Designing a nanobody against general stress protein GSP18

An aspartate sits on a helix of general stress protein GSP18 from Bacilli, a negative charge amid leucines, phenylalanines and prolines. The site around it also takes in a strand and a glycine-rich loop.

Target sequence: MTIDKGIDDVQASDFDALFIPGGFSPDQLRADDRFVNFVDYFIENDKPLLAICHGPQLLIQTNKLKGRTVTGFTSIRPDLKNAGATVKDEEVVVDRNIVTSRTPDDLPAFDRESLKLLQS

Starting nanobody: EVQLVESGGGQVETGGSLRLSCQASGSKFGIFLLAWFRQRPGKEREFVATIMTINGETTYGSSVKGRFTISRDNAKSTVYLQMNSLKPEDTAVYYCYAMTFIGFSWGQGTQVTVSS

Here is the predicted structure of the unmutated complex.
Amino acid sequence: MTIDKGIDDVQASDFDALFIPGGFSPDQLRADDRFVNFVDYFIENDKPLLAICHGPQLLIQTNKLKGRTVTGFTSIRPDLKNAGATVKDEEVVVDRNIVTSRTPDDLPAFDRESLKLLQS
Amino acid sequence: EVQLVESGGGQVETGGSLRLSCQASGSKFGIFLLAWFRQRPGKEREFVATIMTINGETTYGSSVKGRFTISRDNAKSTVYLQMNSLKPEDTAVYYCYAMTFIGFSWGQGTQVTVSS
């Protein structure tokens, strides 16, 4: 992924929403304050933040999951819980500006709820 | 916006093979995930296969695992679905899907019909 390469070339305020896919990248990105601060902008400003599979890992580093309800890939759910979130095992979980899902099987539901949020 | 165009669908006999292609065009800003889904007659759209762009990691639906293979050609901006040992139950419209940093796109679909 080339996201790290372009982070210094963009500002979070230029985007209406942020999609965070899964895989290995979220664990590496959460160690970089530039990416964490980028994501934090969306949480702080109640902008759509849409994360699937391992993607929700990036949210942990923001320290703003307390009181939020989320889901994610099976292996990260304990981490999300330890970060203070309520974790549900559902195909899609919506908590205001945050939409999360578990696996690629959930993409239709994830997209449905994400579109509702983006259109409101 | 990323536009996705599927091709390679058609009619094939049980036990046969087909290769679907999906060409991505337009903005290629940060495609993270490419996938195939399908909608069988009278059913909801269901997951078939994914490939993550950063590490090539693949995932398959249980009904196609071992028979279908997702792959991509970065130079051609194309994702493929190789479908082997086809069954009548694989009859469906197959959709290409891409997720980018700022959104997602679905193709319009290509019909695959597996005859007995």

All structures and binding outcomes here are computed predictions, not measurements. Numbering runs sequentially along each chain, not by an antibody scheme.

The aspartate is target D111, and it starts out hydrogen-bonded to binder Y97 and W106. The binder's CDR3 loop also meets the target strand at L18 and F19, CDR1 and CDR2 lie by the target's loops, and the framework covers target P104 to P108. Each mutant is compared with the reference, the best design so far, beginning with the starting nanobody.

Is Y97W expected to increase the binder's affinity for the target?

Result: No; a large decrease is expected. Binder Y97, in CDR3, rests against target L107 and hydrogen-bonds to D111. With tryptophan, the binder has no reliable placement. The larger ring, lacking a hydroxyl, probably cannot reproduce tyrosine's fit.

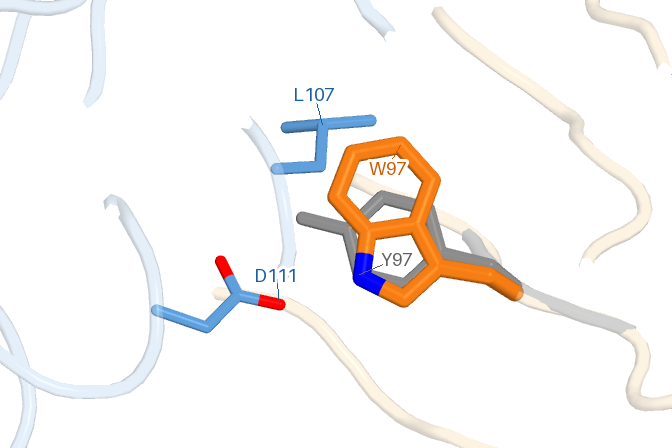
Y97W, laid onto the earlier pose by target L107 and D111, with the old side chain gray, the new one orange and target residues blue. Here and below, any dashes link polar atoms that lie close in one sampled model; the text goes by what most predictions agree on, which may be fewer bonds.

Does Y97Q weaken or strengthen the binder's predicted grip?

Result: It weakens it greatly, again leaving no dependable pose. Glutamine can donate a hydrogen bond but has no ring to lay against target L107. Together these mutants suggest that the position needs both tyrosine's shape and its hydroxyl.

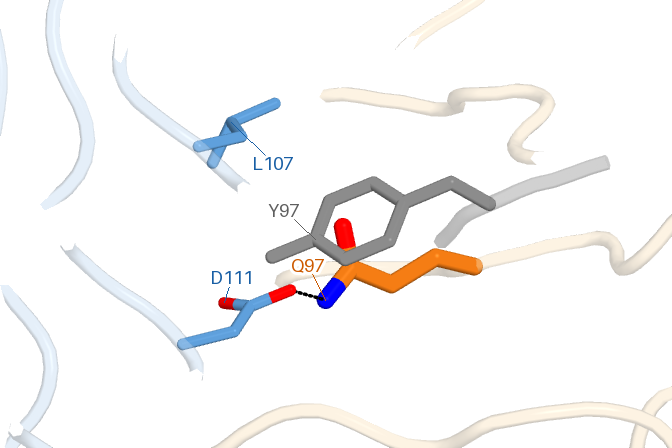
Y97Q with target L107 and D111.

Will F32H let the binder engage the target more strongly?

Result: Yes, more strongly, the prediction says. In CDR1, binder F32 touches target P21; histidine keeps that contact and adds I3. In CDR2, binder I54 now reaches target S25, and E57 reaches F24. A smaller side chain may let the neighbouring loops settle better. This mutant becomes the reference.

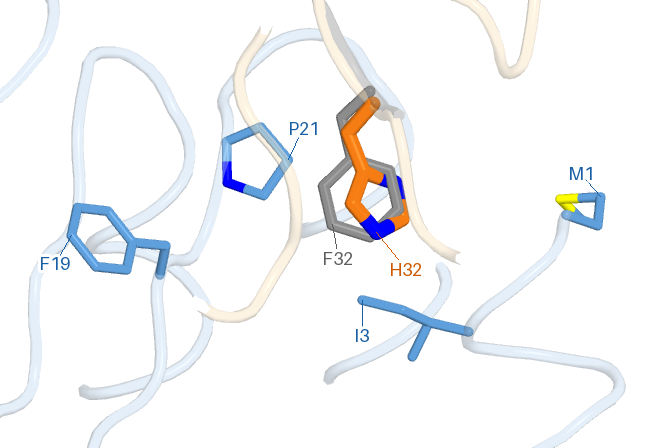
F32H with target M1, I3, F19 and P21.

Is F29Y expected to raise affinity?

Result: Yes, an increase is expected. Binder F29, in CDR1, touches target F15 in the starting design but has no stable partner in the current reference. Tyrosine restores that contact, although binder I54 leaves target S25. The hydroxyl may suit a partly exposed position while the ring meets F15. The edit is kept.

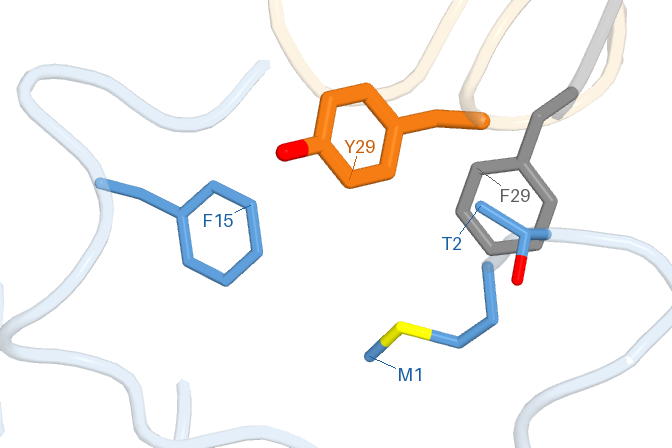
F29Y with target M1, T2 and F15.

Does H32L/L33M loosen or tighten the modelled grip?

Result: It tightens it. Binder L32 touches target P21, as histidine does. Next door in CDR1, L33 has no lasting contact, whereas the longer, flexible methionine reaches target L107. Binder I54 also picks up target I3. The added hydrophobic contacts could explain the gain, but neither edit can take the credit alone. Both are carried forward.

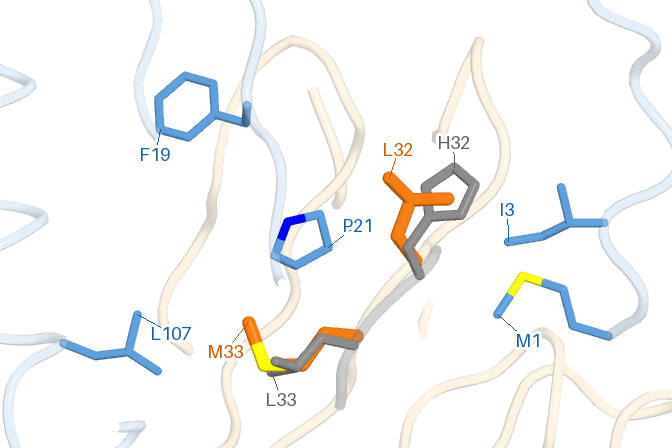
H32L/L33M with target M1, I3, F19, P21 and L107.

Will M52Y make the binder engage more strongly?

Result: Yes, stronger engagement is predicted. In the reference, binder M52 in CDR2 lies against target P21 and G22; tyrosine covers G22 and G23 instead. Glycines leave their backbone exposed, which plausibly suits a flat ring. Binder M33 also gains target P104, and I54 regains S25. This mutant is the new reference.

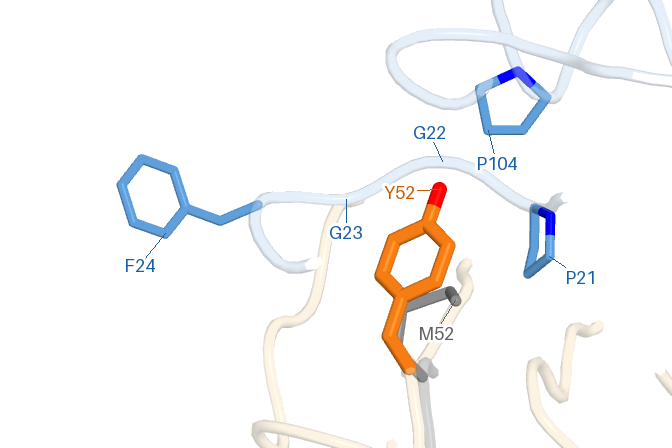
M52Y with target P21, G22, G23, F24 and P104.

Is L32F expected to increase affinity?

Result: No; a decrease is expected. Putting the original phenylalanine back keeps target P21 and adds I3, but binder M33 loses its own contact with P21. The bulky ring may crowd its neighbour, so reaching more of the target from one position need not help overall. L32 stays.

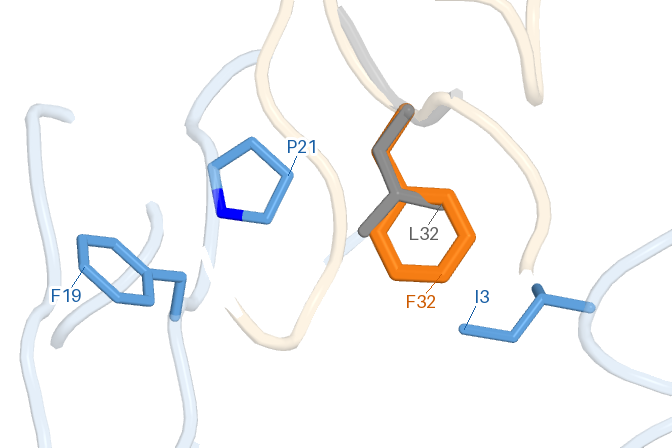
L32F with target I3, F19 and P21.

Does F104H weaken or strengthen the predicted hold?

Result: It weakens it sharply. Binder F104, in CDR3, nestles against target F19, D111 and L115, where the strand meets the helix. With histidine, no convincing complex emerges. A smaller, more polar ring is probably a poor filler for this largely hydrophobic spot.

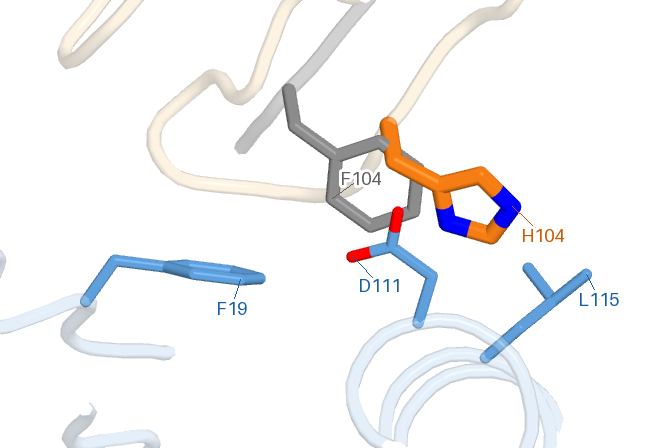
F104H with target F19, D111 and L115.

Will Y52F/Y97R let the binder engage more strongly?

Result: No, far less strongly in the prediction, and the pose is uncertain. Binder position 52 loses only a hydroxyl from the ring over target G22 and G23. Arginine at 97 could in principle pair with target D111, but it gives up the ring against L107. The earlier mutants at 97 make it the likelier cause, though the effects are not separated.

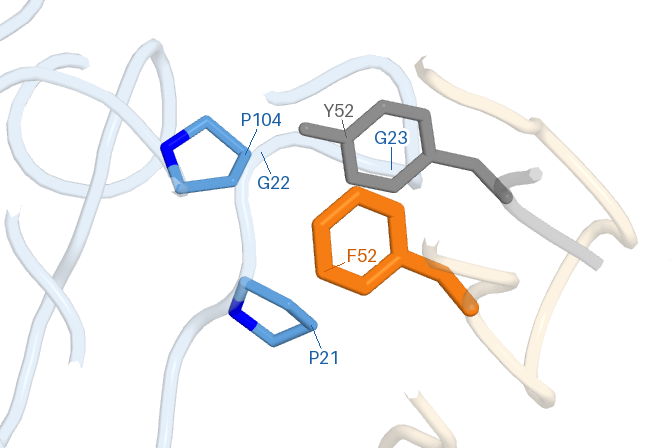
Y52F with target P21, G22, G23 and P104.

Is T50D/E57L expected to improve affinity?

Result: No; a large drop is expected, with no settled pose. Both positions are in CDR2. Binder T50 only grazes target P104, while E57 lies along G23 and F24 and hydrogen-bonds to the F24 backbone. Leucine's side chain cannot make that bond, and aspartate puts a charge beside a nonpolar proline. Either could be responsible.

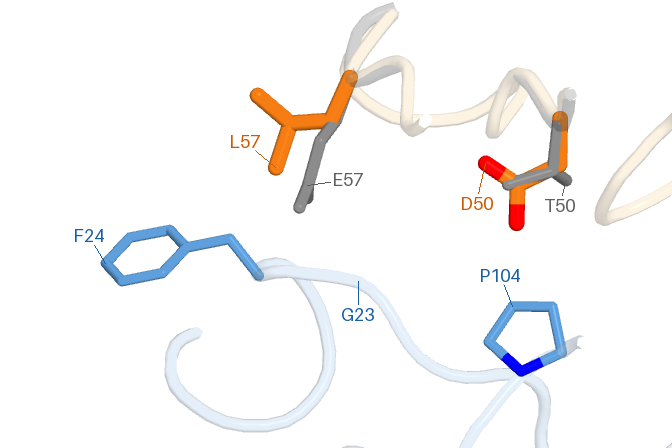
T50D/E57L, laid onto the earlier pose, with target G23, F24 and P104.

Does L32I/F101N loosen or tighten the computed grip?

Result: It loosens it greatly. Binder F101, in CDR3, touches target F15 and L18, and its backbone hydrogen-bonds to that of F19. Asparagine instead bonds to the M1 backbone and to T2. Binder I32 keeps target P21 and adds T2, and W106 gains P108, but Y29 loses F15 and M33 loses P21 and P104. Removing the ring may unseat CDR3 from the strand, although the isoleucine could contribute.

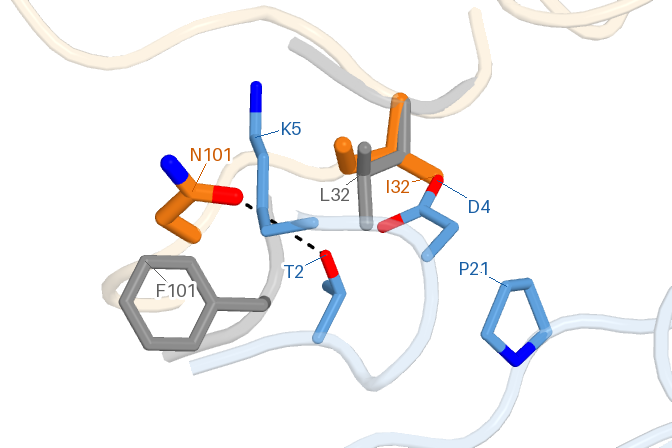
L32I/F101N, with the old binder laid onto the new pose, by target T2, D4, K5 and P21.

Will F104K give stronger engagement?

Result: No, much weaker engagement is predicted, and the binder cannot be placed with confidence. Lysine offers a positive charge near target D111, but removes the ring against F19 and L115. Any attraction apparently fails to make up for putting a charge among hydrophobic side chains.

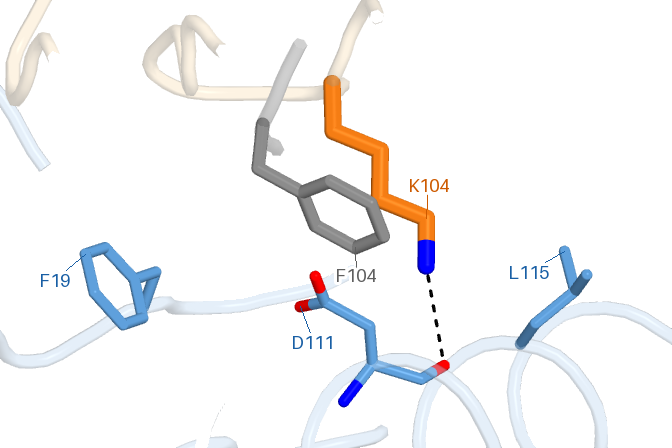
F104K with target F19, D111 and L115.

Is F104N expected to increase affinity?

Result: No; a large decrease is expected. Asparagine keeps target F19 and forms a hydrogen bond to D111, but no longer reaches L115. Elsewhere, binder F101 gains target F38 and M33 loses P104. The new bond seems a poor trade for phenylalanine's hydrophobic bulk.

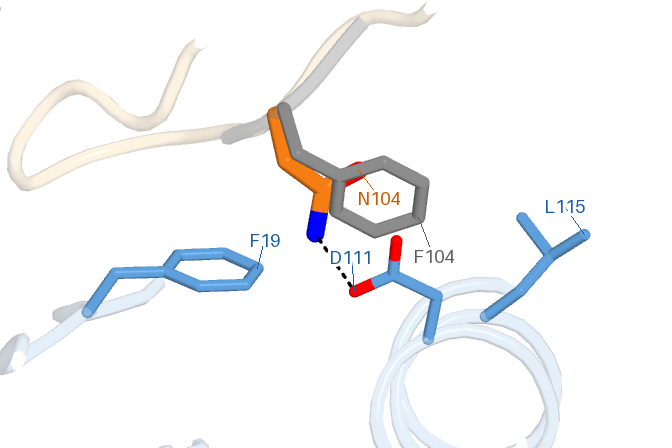
F104N with target F19, D111 and L115.

Does M99L weaken or strengthen the modelled grip?

Result: It weakens it markedly. Binder M99, in CDR3, extends among target F19, P21 and F110. Leucine keeps F19 and P21 but misses F110, and binder M33 loses target P21 and P104. Both side chains are hydrophobic, so methionine's slender, unbranched reach is probably what matters.

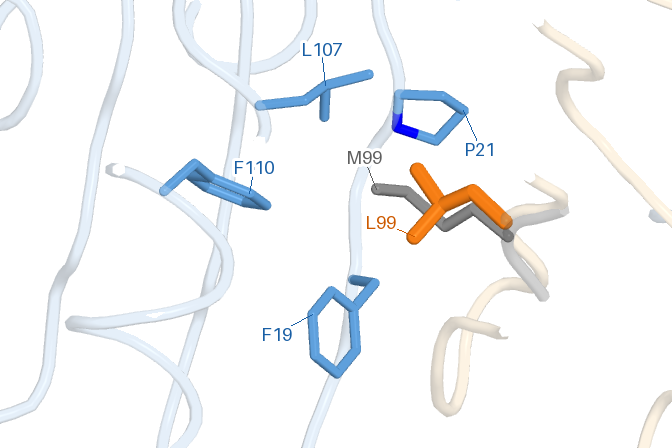
M99L with target F19, P21, L107 and F110.

Will L32N let the binder engage more strongly?

Result: No, about as strongly, according to the prediction. Asparagine touches target P21 just as leucine does, and binder I54 gains target T2. The two side chains are similar in size, suggesting that size matters more here than polarity. The reference keeps L32.

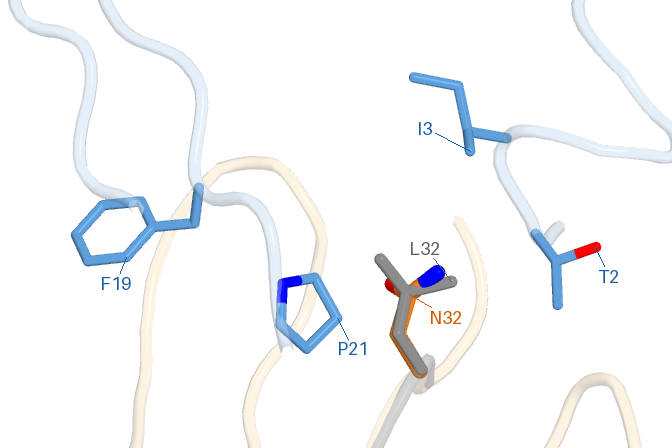
L32N with target T2, I3, F19 and P21.

Is M99W/F104E expected to raise affinity?

Result: No; a steep fall is expected, and no trustworthy pose remains. Tryptophan may be too bulky for methionine's space among target F19, P21 and F110. Glutamate removes the ring beside F19 and L115 and brings a like charge toward D111. Other single edits at each position are damaging, so both may contribute.

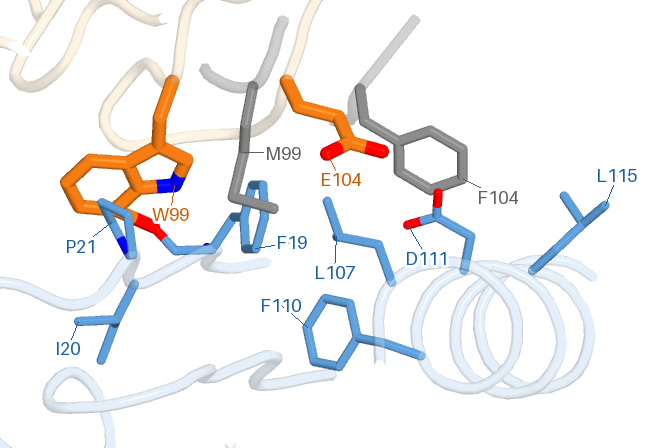
M99W/F104E with target F19, I20, P21, L107, F110, D111 and L115.

The best design overall carries F29Y/F32L/L33M/M52Y. It is predicted to bind far better than the starting nanobody, with a confidently modelled interface.

Final nanobody: EVQLVESGGGQVETGGSLRLSCQASGSKYGILMLAWFRQRPGKEREFVATIYTINGETTYGSSVKGRFTISRDNAKSTVYLQMNSLKPEDTAVYYCYAMTFIGFSWGQGTQVTVSS

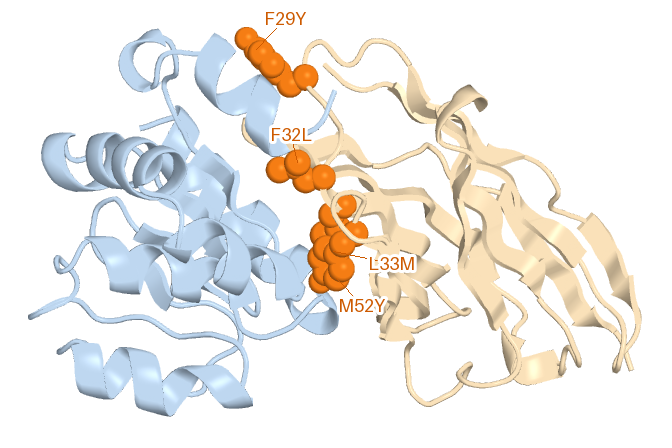
The final complex, with the target pale blue, the binder pale orange and side chains that differ from the start as orange spheres.

The predictions favor keeping the binder's CDR3 as the core of the interface: tyrosine at 97 to cover target L107 and bond to D111, slender methionine at 99 to reach F110, and phenylalanine at 104 against F19 and L115. They also support keeping binder F101 on the target strand and E57 at the F24 backbone, though these are changed only in paired edits. Framework F37, F47 and W106 contact the target's helical face but are untested.

The predicted gains lie in CDR1 and CDR2: tyrosine at 29 by target F15, tyrosine at 52 over G22 and G23, and a medium-sized side chain such as leucine or asparagine at 32 by P21. Methionine at 33 spans target P21, P104 and L107, though its benefit is not isolated. The predictions argue against phenylalanine at 32, branching at 99, and trading the rings at 97 or 104 for polar or charged side chains, even ones that could pair with target D111.